The binder, a nanobody, covers a patch of strands and adjoining loops on a WYL domain-containing protein from Chloroflexota. All structures and binding effects described here are inferred by computation, not observed. Residues are numbered sequentially along each chain, without an antibody numbering scheme.

Target: MVSASEADAIIAEHKVIAVNLRWSRDGRNYRLDAAVLSLESGHMLRLRGFVGRTNRSLAVLFENTPIRKYTVHDRHRDPVSREVIRQPHKHYWDDDWQDKRVYIPDDIRTGDPNEELLDFLAECNIELNGRYLPGTFRELSMP

Starting binder: QVQLQESGGGLVQAGGSLRLSCAASGNNFSRDMYGWYRQAPGKEREFVAAIFSDGGTTYADSVKGRFTISRDNAKNTVYLQMNSLKPEDTAVYYCASIESEYWGQGTQVTVSS

A model of the two together, with the target as the first chain:
Amino acid sequence: MVSASEADAIIAEHKVIAVNLRWSRDGRNYRLDAAVLSLESGHMLRLRGFVGRTNRSLAVLFENTPIRKYTVHDRHRDPVSREVIRQPHKHYWDDDWQDKRVYIPDDIRTGDPNEELLDFLAECNIELNGRYLPGTFRELSMP
Amino acid sequence: QVQLQESGGGLVQAGGSLRLSCAASGNNFSRDMYGWYRQAPGKEREFVAAIFSDGGTTYADSVKGRFTISRDNAKNTVYLQMNSLKPEDTAVYYCASIESEYWGQGTQVTVSS
Repeated sequence: MVSASEADAIIAEHKVIAVNLRWSRDGRNYRLDAAVLSLESGHMLRLRGFVGRTNRSLAVLFENTPIRKYTVHDRHRDPVSREVIRQPHKHYWDDDWQDKRVYIPDDIRTGDPNEELLDFLAECNIELNGRYLPGTFRELSMP
Repeated sequence: QVQLQESGGGLVQAGGSLRLSCAASGNNFSRDMYGWYRQAPGKEREFVAAIFSDGGTTYADSVKGRFTISRDNAKNTVYLQMNSLKPEDTAVYYCASIESEYWGQGTQVTVSS
């Protein structure tokens, strides 16, 4: 339904989150979910975030389809994990609505999920009209 | 789950006015964002107006100055006041809960020339 050019246009529009943002615990993981409204077109979008022990991600979804996605994999001695360290990937939508297209972001500070979220919002042209309540992510390190 | 019911549609002459209502039931009405969208036959659904929980509003360019969105938190209701109606405003109008992504069933507005 959404073409690649439509997805790029939506990402470029000025968008707003009108609520406070905070991470919620899900077992030992953390999740974030907020409505996003495009001010020009009225497109309804979702911001979704995940922080787990070995990976984390942020996505902007339109019609349940990620039109931008940022992923980071923690590189520990896992033989199948990807290098996460300096060049996490952003995904953008192509015409078959899989997140198969990626590029290396140069404008997201890696390492701290809190900074990554704020940089991701800026890159997606999302203004936060509420407060951001940073996560501490302490459950990730518990046995 | 949020349930939305639109009312107030009808037939009106060009230049006339209508007021649409959207009654919401379910979760926290006062914390949600609501929008009006419309769909004319053979066209894609398009944005009309939205209202935030703090009362802030945004409008599509085609309706600015003619339409006003408002909300009454005591009645869990969103309104769309439509003035200076044009034949191009003819459509089914849908209320939407933006936080929940739920839609009403729509109300027909027909503007005759």

The first variant makes A50S and F52Y in the binder's CDR2, where Ala50 grazes target Leu37 and Phe52 rests against target Val16. Predicted affinity falls sharply, and no reliable bound structure emerges. Both substitutions add a hydroxyl beside hydrophobic side chains, which may be costly without a hydrogen-bond partner.

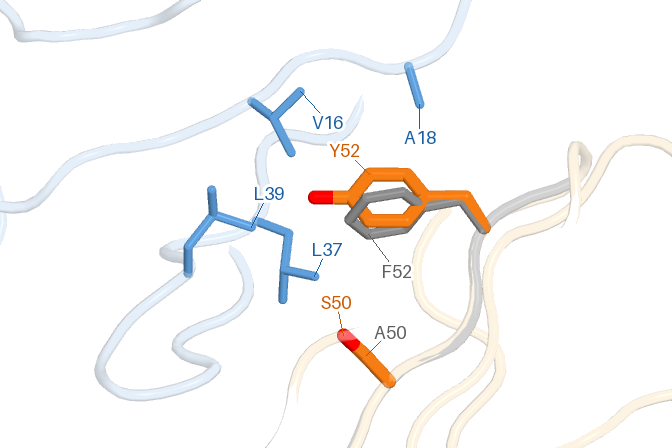
F52Y and A50S overlaid on the earlier pose near Val16 and Leu37, with old side chains gray, new ones orange and target residues blue. Each close-up shows one of several predicted models, with close polar atoms joined by dashes; the discussion ignores those that don't recur across predictions.

I98F and E99D alter CDR3. Ile98 sits against target Leu37 and Met44, while Glu99 touches target Ala35 and hydrogen-bonds through its backbone to target Arg46. This binder is predicted to engage less tightly than the best design so far, still the starting one. Phe98 keeps the same partners, but Asp99 loses the hydrogen bond and the framework contacts shift. A bulkier residue beside a shorter one may unsettle the loop.

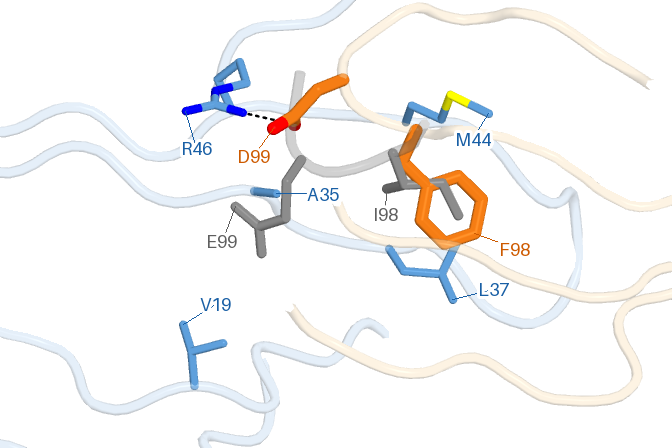
I98F and E99D with target Ala35, Leu37, Met44 and Arg46.

T58D replaces a threonine that lies against target Leu39 and hydrogen-bonds to its backbone, and S100E replaces a serine with no lasting contact. Against the best design so far, the variant ranks far lower for predicted binding. Its placement is uncertain, but aspartate plausibly lacks the hydrogen-bond donor that Thr58 supplies.

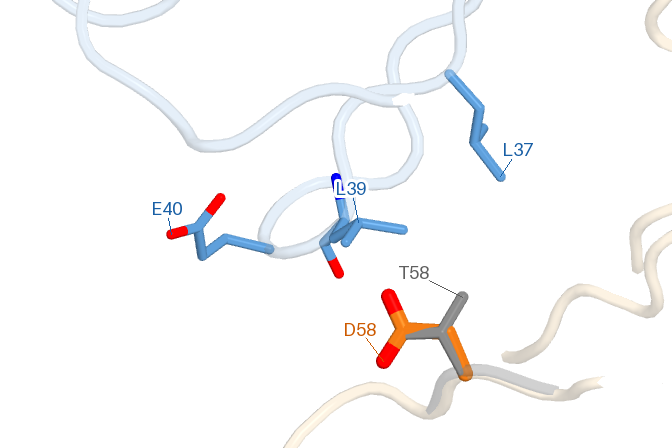
T58D overlaid on the earlier pose near target Leu39 and Glu40.

F52L, T58S and E99Q modify the residues facing target Val16, Leu39 and Ala35/Arg46, respectively. Predicted affinity rises. Those contacts all survive, Gln99 also reaches target Val19, and binder Met33 settles against target Leu37. Smaller CDR2 side chains and a neutral residue at 99 may allow a closer fit, though their contributions cannot be separated. All three are carried forward in the new best design so far.

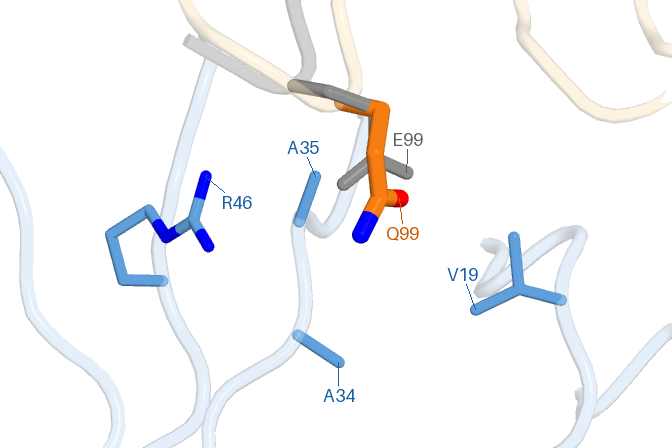
E99Q with target Val19, Ala35 and Arg46.

A50W and E101Y put aromatic rings where Ala50 grazes target Leu37 and Glu101 brushes target Met44 and Arg46. The binder bearing them is predicted to engage far less tightly, with no dependable pose. Tryptophan may be too large for the space alanine occupies, though Tyr101 could also contribute.

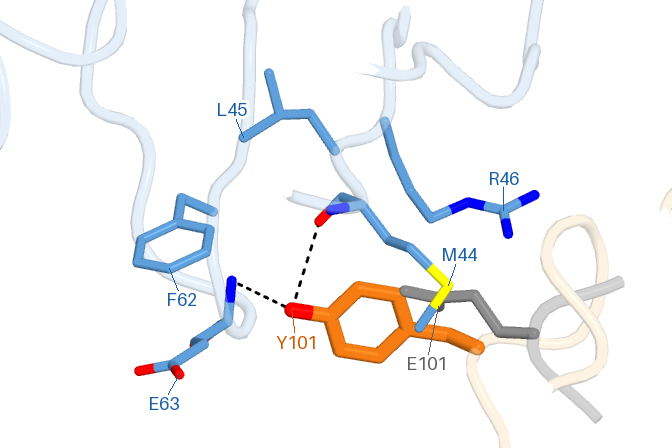
E101Y with target Met44, Leu45 and Arg46.

L52I reshapes the side chain on target Val16, and E101D shortens the one near target Met44 and Arg46. The variant ranks about level in predicted binding and is not kept. Ile52 still meets Val16, and Asp101 lies against Met44. Preserving hydrophobicity at one position and charge at the other seems sufficient.

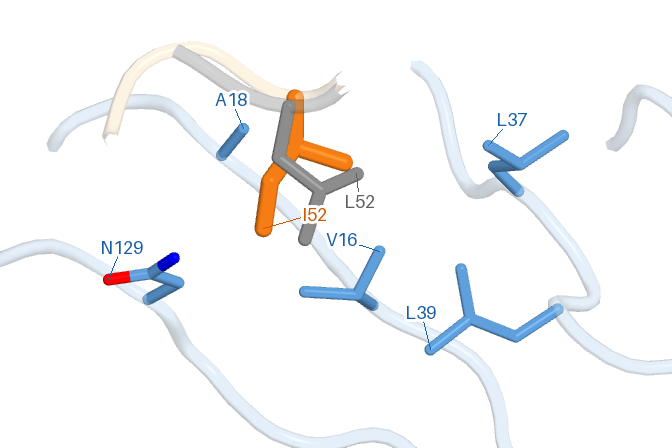
L52I with target Val16, Leu37 and Leu39.

Next come R31L, S58M and I98W. In CDR1, Arg31 skims target Ala18, Val19 and Asn20; Ser58 bonds to the backbone of target Leu39; and Ile98 touches target Leu37 and Met44. Predicted affinity drops steeply, and the complex cannot be modelled reliably. Losing the hydroxyl at 58 and crowding position 98 are both plausible causes.

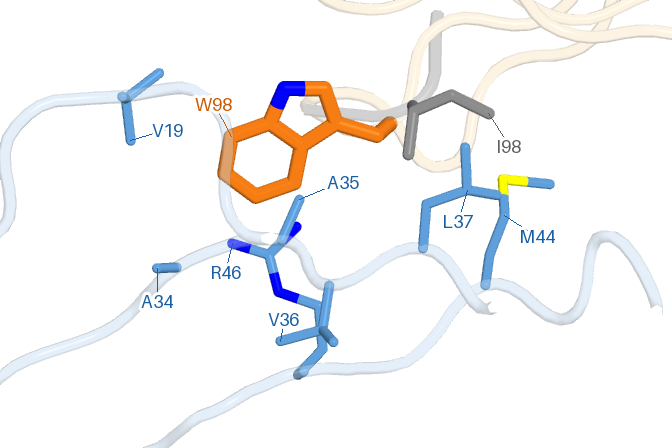
I98W overlaid on the earlier pose near target Ala35, Leu37 and Met44.

S58A removes the hydroxyl beside target Leu39, S97T changes a residue with no lasting contact, and E101D again shortens the acid near target Met44. This binder is expected to engage far less tightly and has no trustworthy pose. Since Asp101 is tolerated alongside Ile52, suspicion falls on Ala58, which cannot make a side-chain hydrogen bond, or on Thr97.

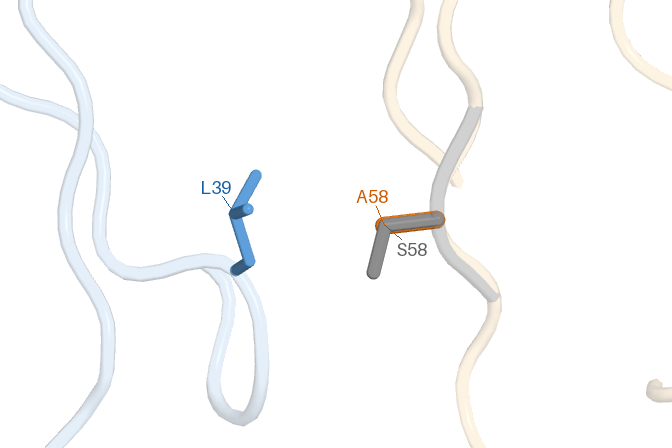
S58A overlaid on the earlier pose beside target Leu39.

L52V and S53G trim CDR2, where Leu52 contacts target Val16 and Ser53 hydrogen-bonds to the backbone of target Ala18. Predicted binding ranks about equal to the best design so far, which stays in place. Val52 only brushes Val16 and its neighbors, and Gly53 only grazes Ala18. The serine's hydrogen bond therefore appears dispensable.

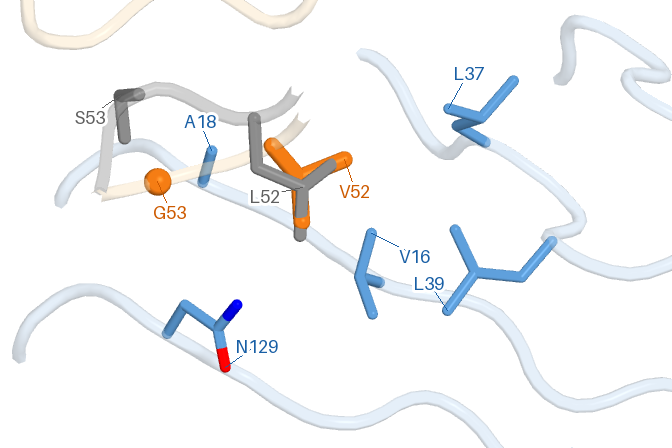
L52V and S53G with target Val16, Ala18 and Leu37.

A50L and E101Y enlarge the residues lightly touching target Leu37 and target Met44/Arg46, respectively. Predicted affinity falls a long way, leaving no credible pose. Position 50 may have little room even for a hydrophobic replacement, but Tyr101 accompanies both this substitution and A50W and could explain both results.

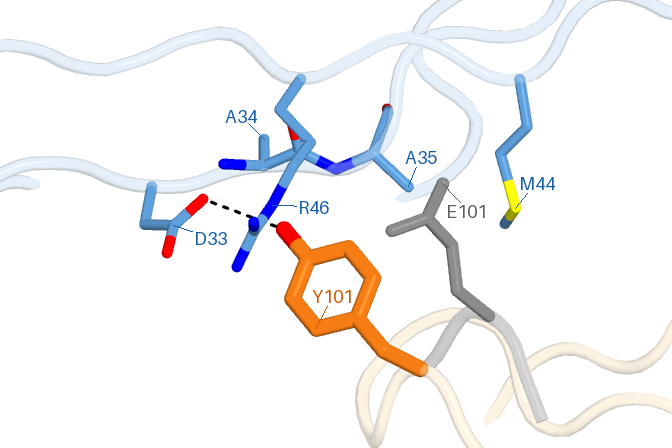
E101Y with target Ala35, Met44 and Arg46.

S58V replaces the hydrogen-bonding serine at target Leu39, and Q99E restores the acid where glutamine touches target Val19, Ala35 and Arg46. The binder is predicted to engage much less tightly. Val58 still lies against Leu39 but makes no hydrogen bond, while Glu99 keeps its backbone bond to Arg46 and loses Val19. Valine is shaped like the original threonine, which suggests that the hydroxyl matters, although Glu99 may share the cost.

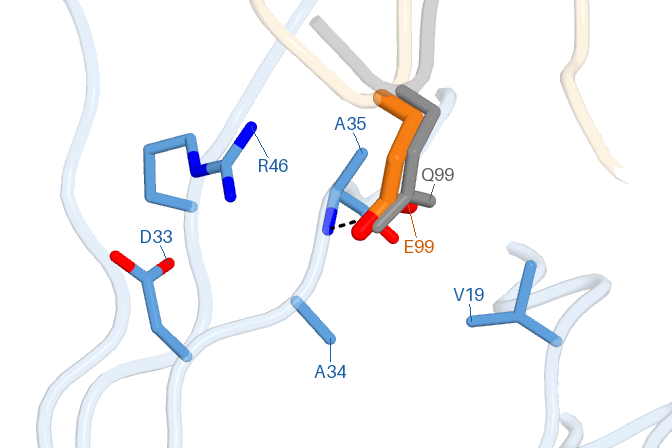
Q99E with target Val19, Ala35 and Arg46.

R31G removes the side chain skimming target Ala18 to Asn20, and L52F returns a ring to the contact with target Val16. The variant ranks lower for predicted binding. Gly31 just reaches Val19 and Phe52 touches Val16 and Ala18, but binder Met33 leaves target Leu37 and binder Ser58 loses its hold on target Leu39. The ring may prop CDR2 away from the surface, or glycine may loosen CDR1.

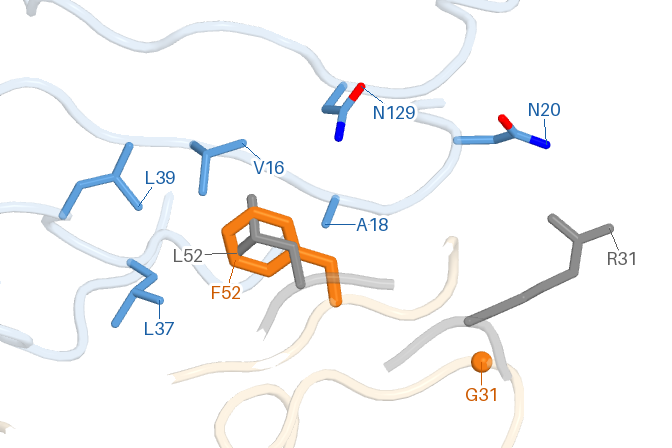
L52F and R31G with target Val16, Ala18 and Asn20.

R31N, A96R and I98K replace the arginine near target Ala18 to Asn20, an alanine grazing target Met44, and the isoleucine on target Leu37 and Met44. Predicted affinity declines sharply, with no well-defined complex. Long, positively charged side chains at 96 and 98 probably suit this hydrophobic patch poorly, since burying a charge means stripping away its water.

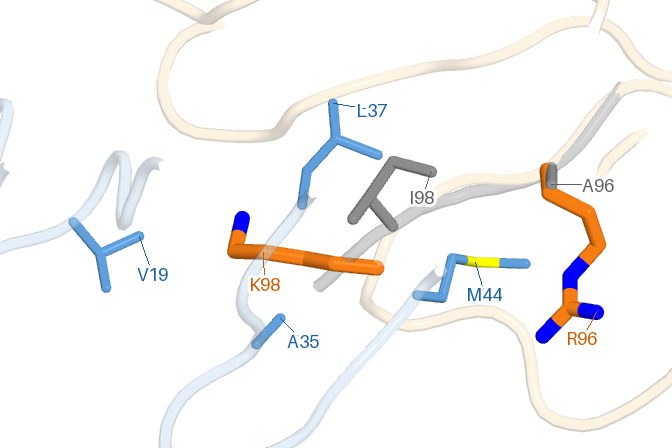
I98K and A96R overlaid on the earlier pose near target Leu37 and Met44.

R31I changes the light contact with target Ala18 to Asn20, and S58T adds a methyl group beside target Leu39. This binder is expected to engage about as tightly as the best design so far and is not retained. Ile31 brushes Ala18 and Val19, while Thr58 preserves the hydrogen bond and contact with Leu39. Either small hydroxyl residue seems to serve at 58, and the charge at 31 seems unnecessary.

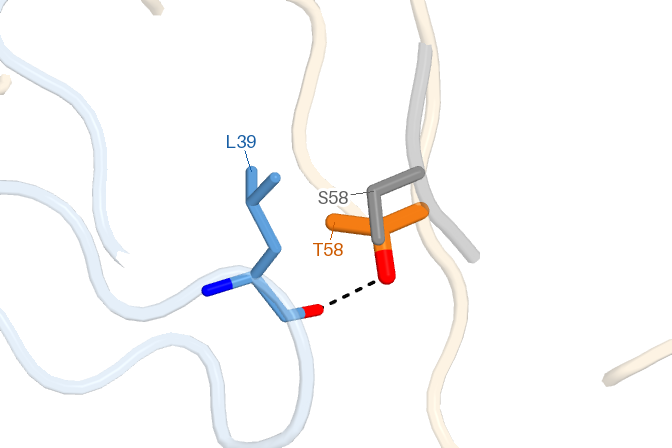
S58T beside target Leu39.

L52P, S97G and I98F replace the leucine on target Val16, a serine with no lasting contact, and the isoleucine on target Leu37 and Met44. Predicted binding ranks far lower, and the binder's position is uncertain. Proline may distort CDR2 and glycine may loosen CDR3, while Phe98 now appears in a second weaker variant.

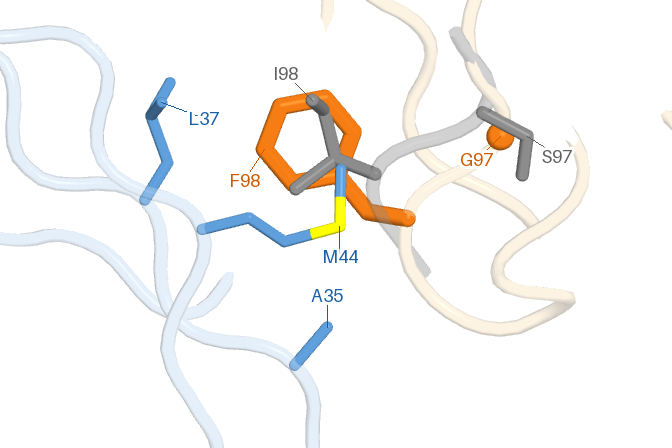
I98F and S97G with target Ala35, Leu37 and Met44.

S58Y, I98E and E101S change the contacts with target Leu39, Leu37/Met44 and Met44/Arg46, respectively. Predicted affinity falls heavily, and no reliable pose is found. Tyrosine likely holds its hydroxyl too far out to replace serine's, and Glu98 would press a charge against hydrophobic side chains.

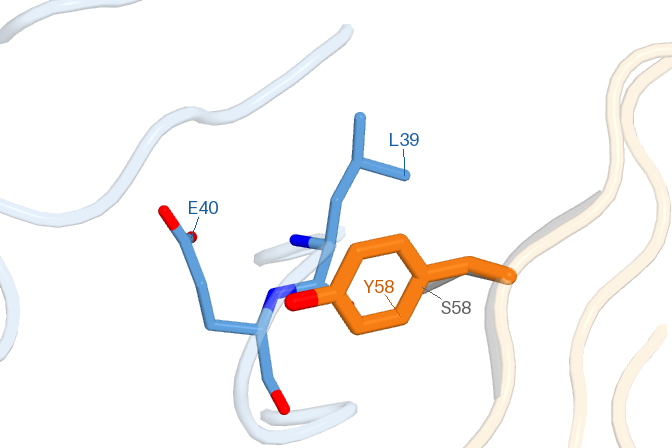
S58Y overlaid on the earlier pose near target Leu39 and Glu40.

Y34F removes a hydroxyl from a CDR1 residue with no lasting target contact, and S53P replaces the serine bonded to the backbone of target Ala18. The binder bearing them is predicted to engage more tightly than the best design so far, and both are kept. Pro53 rests against Ala18, Phe34 still makes no lasting contact, and binder Gln99 lets go of target Val19. Proline may stiffen CDR2 while adding a nonpolar contact, but an indirect effect of Phe34 cannot be excluded.

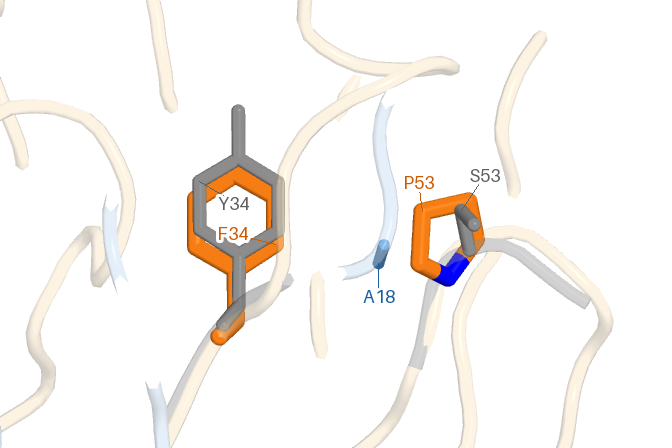
S53P and Y34F with target Ala18.

This variant is the best overall. It carries Y34F, F52L, S53P, T58S and E99Q, has a confidently modelled interface, and ranks far above the starting binder in predicted binding.

Final binder: QVQLQESGGGLVQAGGSLRLSCAASGNNFSRDMFGWYRQAPGKEREFVAAILPDGGTSYADSVKGRFTISRDNAKNTVYLQMNSLKPEDTAVYYCASIQSEYWGQGTQVTVSS

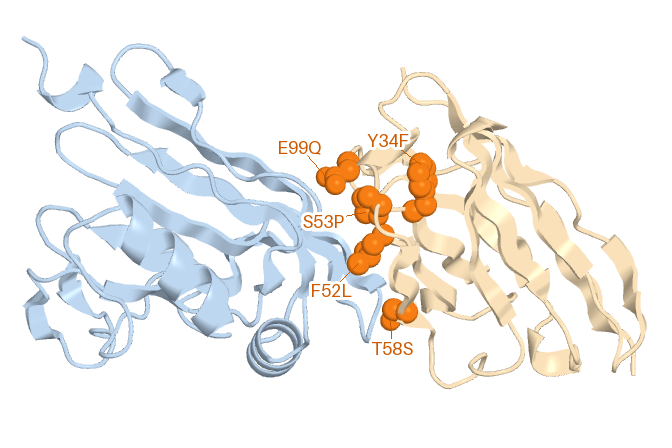
The final complex, with the target pale blue, the binder pale orange and side chains that differ from the start as orange spheres.

The predictions favor a binder that covers this target's hydrophobic side chains closely and hydrogen-bonds to its exposed backbone. Binder Ile98, supported by Met33 and Trp103, covers target Leu37 and Met44. Target Val16 suits an aliphatic residue at 52, with leucine, isoleucine and valine performing similarly, and target Ala18 accommodates proline at 53. Target Leu39 calls for serine or threonine at 58, whose hydroxyl can reach its backbone.

Around these contacts in the final model, binder Gln99 bonds through its backbone to target Arg46, and binder Asp54 bonds to target Asn129. In the framework, Tyr37 bonds to the backbone of target Gly42, and Phe47 covers target Glu40 to Gly42. Positions 33, 37, 47, 54 and 103 are never varied, so their roles rest on the structure alone.

The predictions disfavor losing the small hydroxyl residue at 58, placing charges or aromatic rings at 98, and replacing Ala50. Because every variant combines substitutions, these warnings reflect recurring patterns and do not establish the effect of any single change.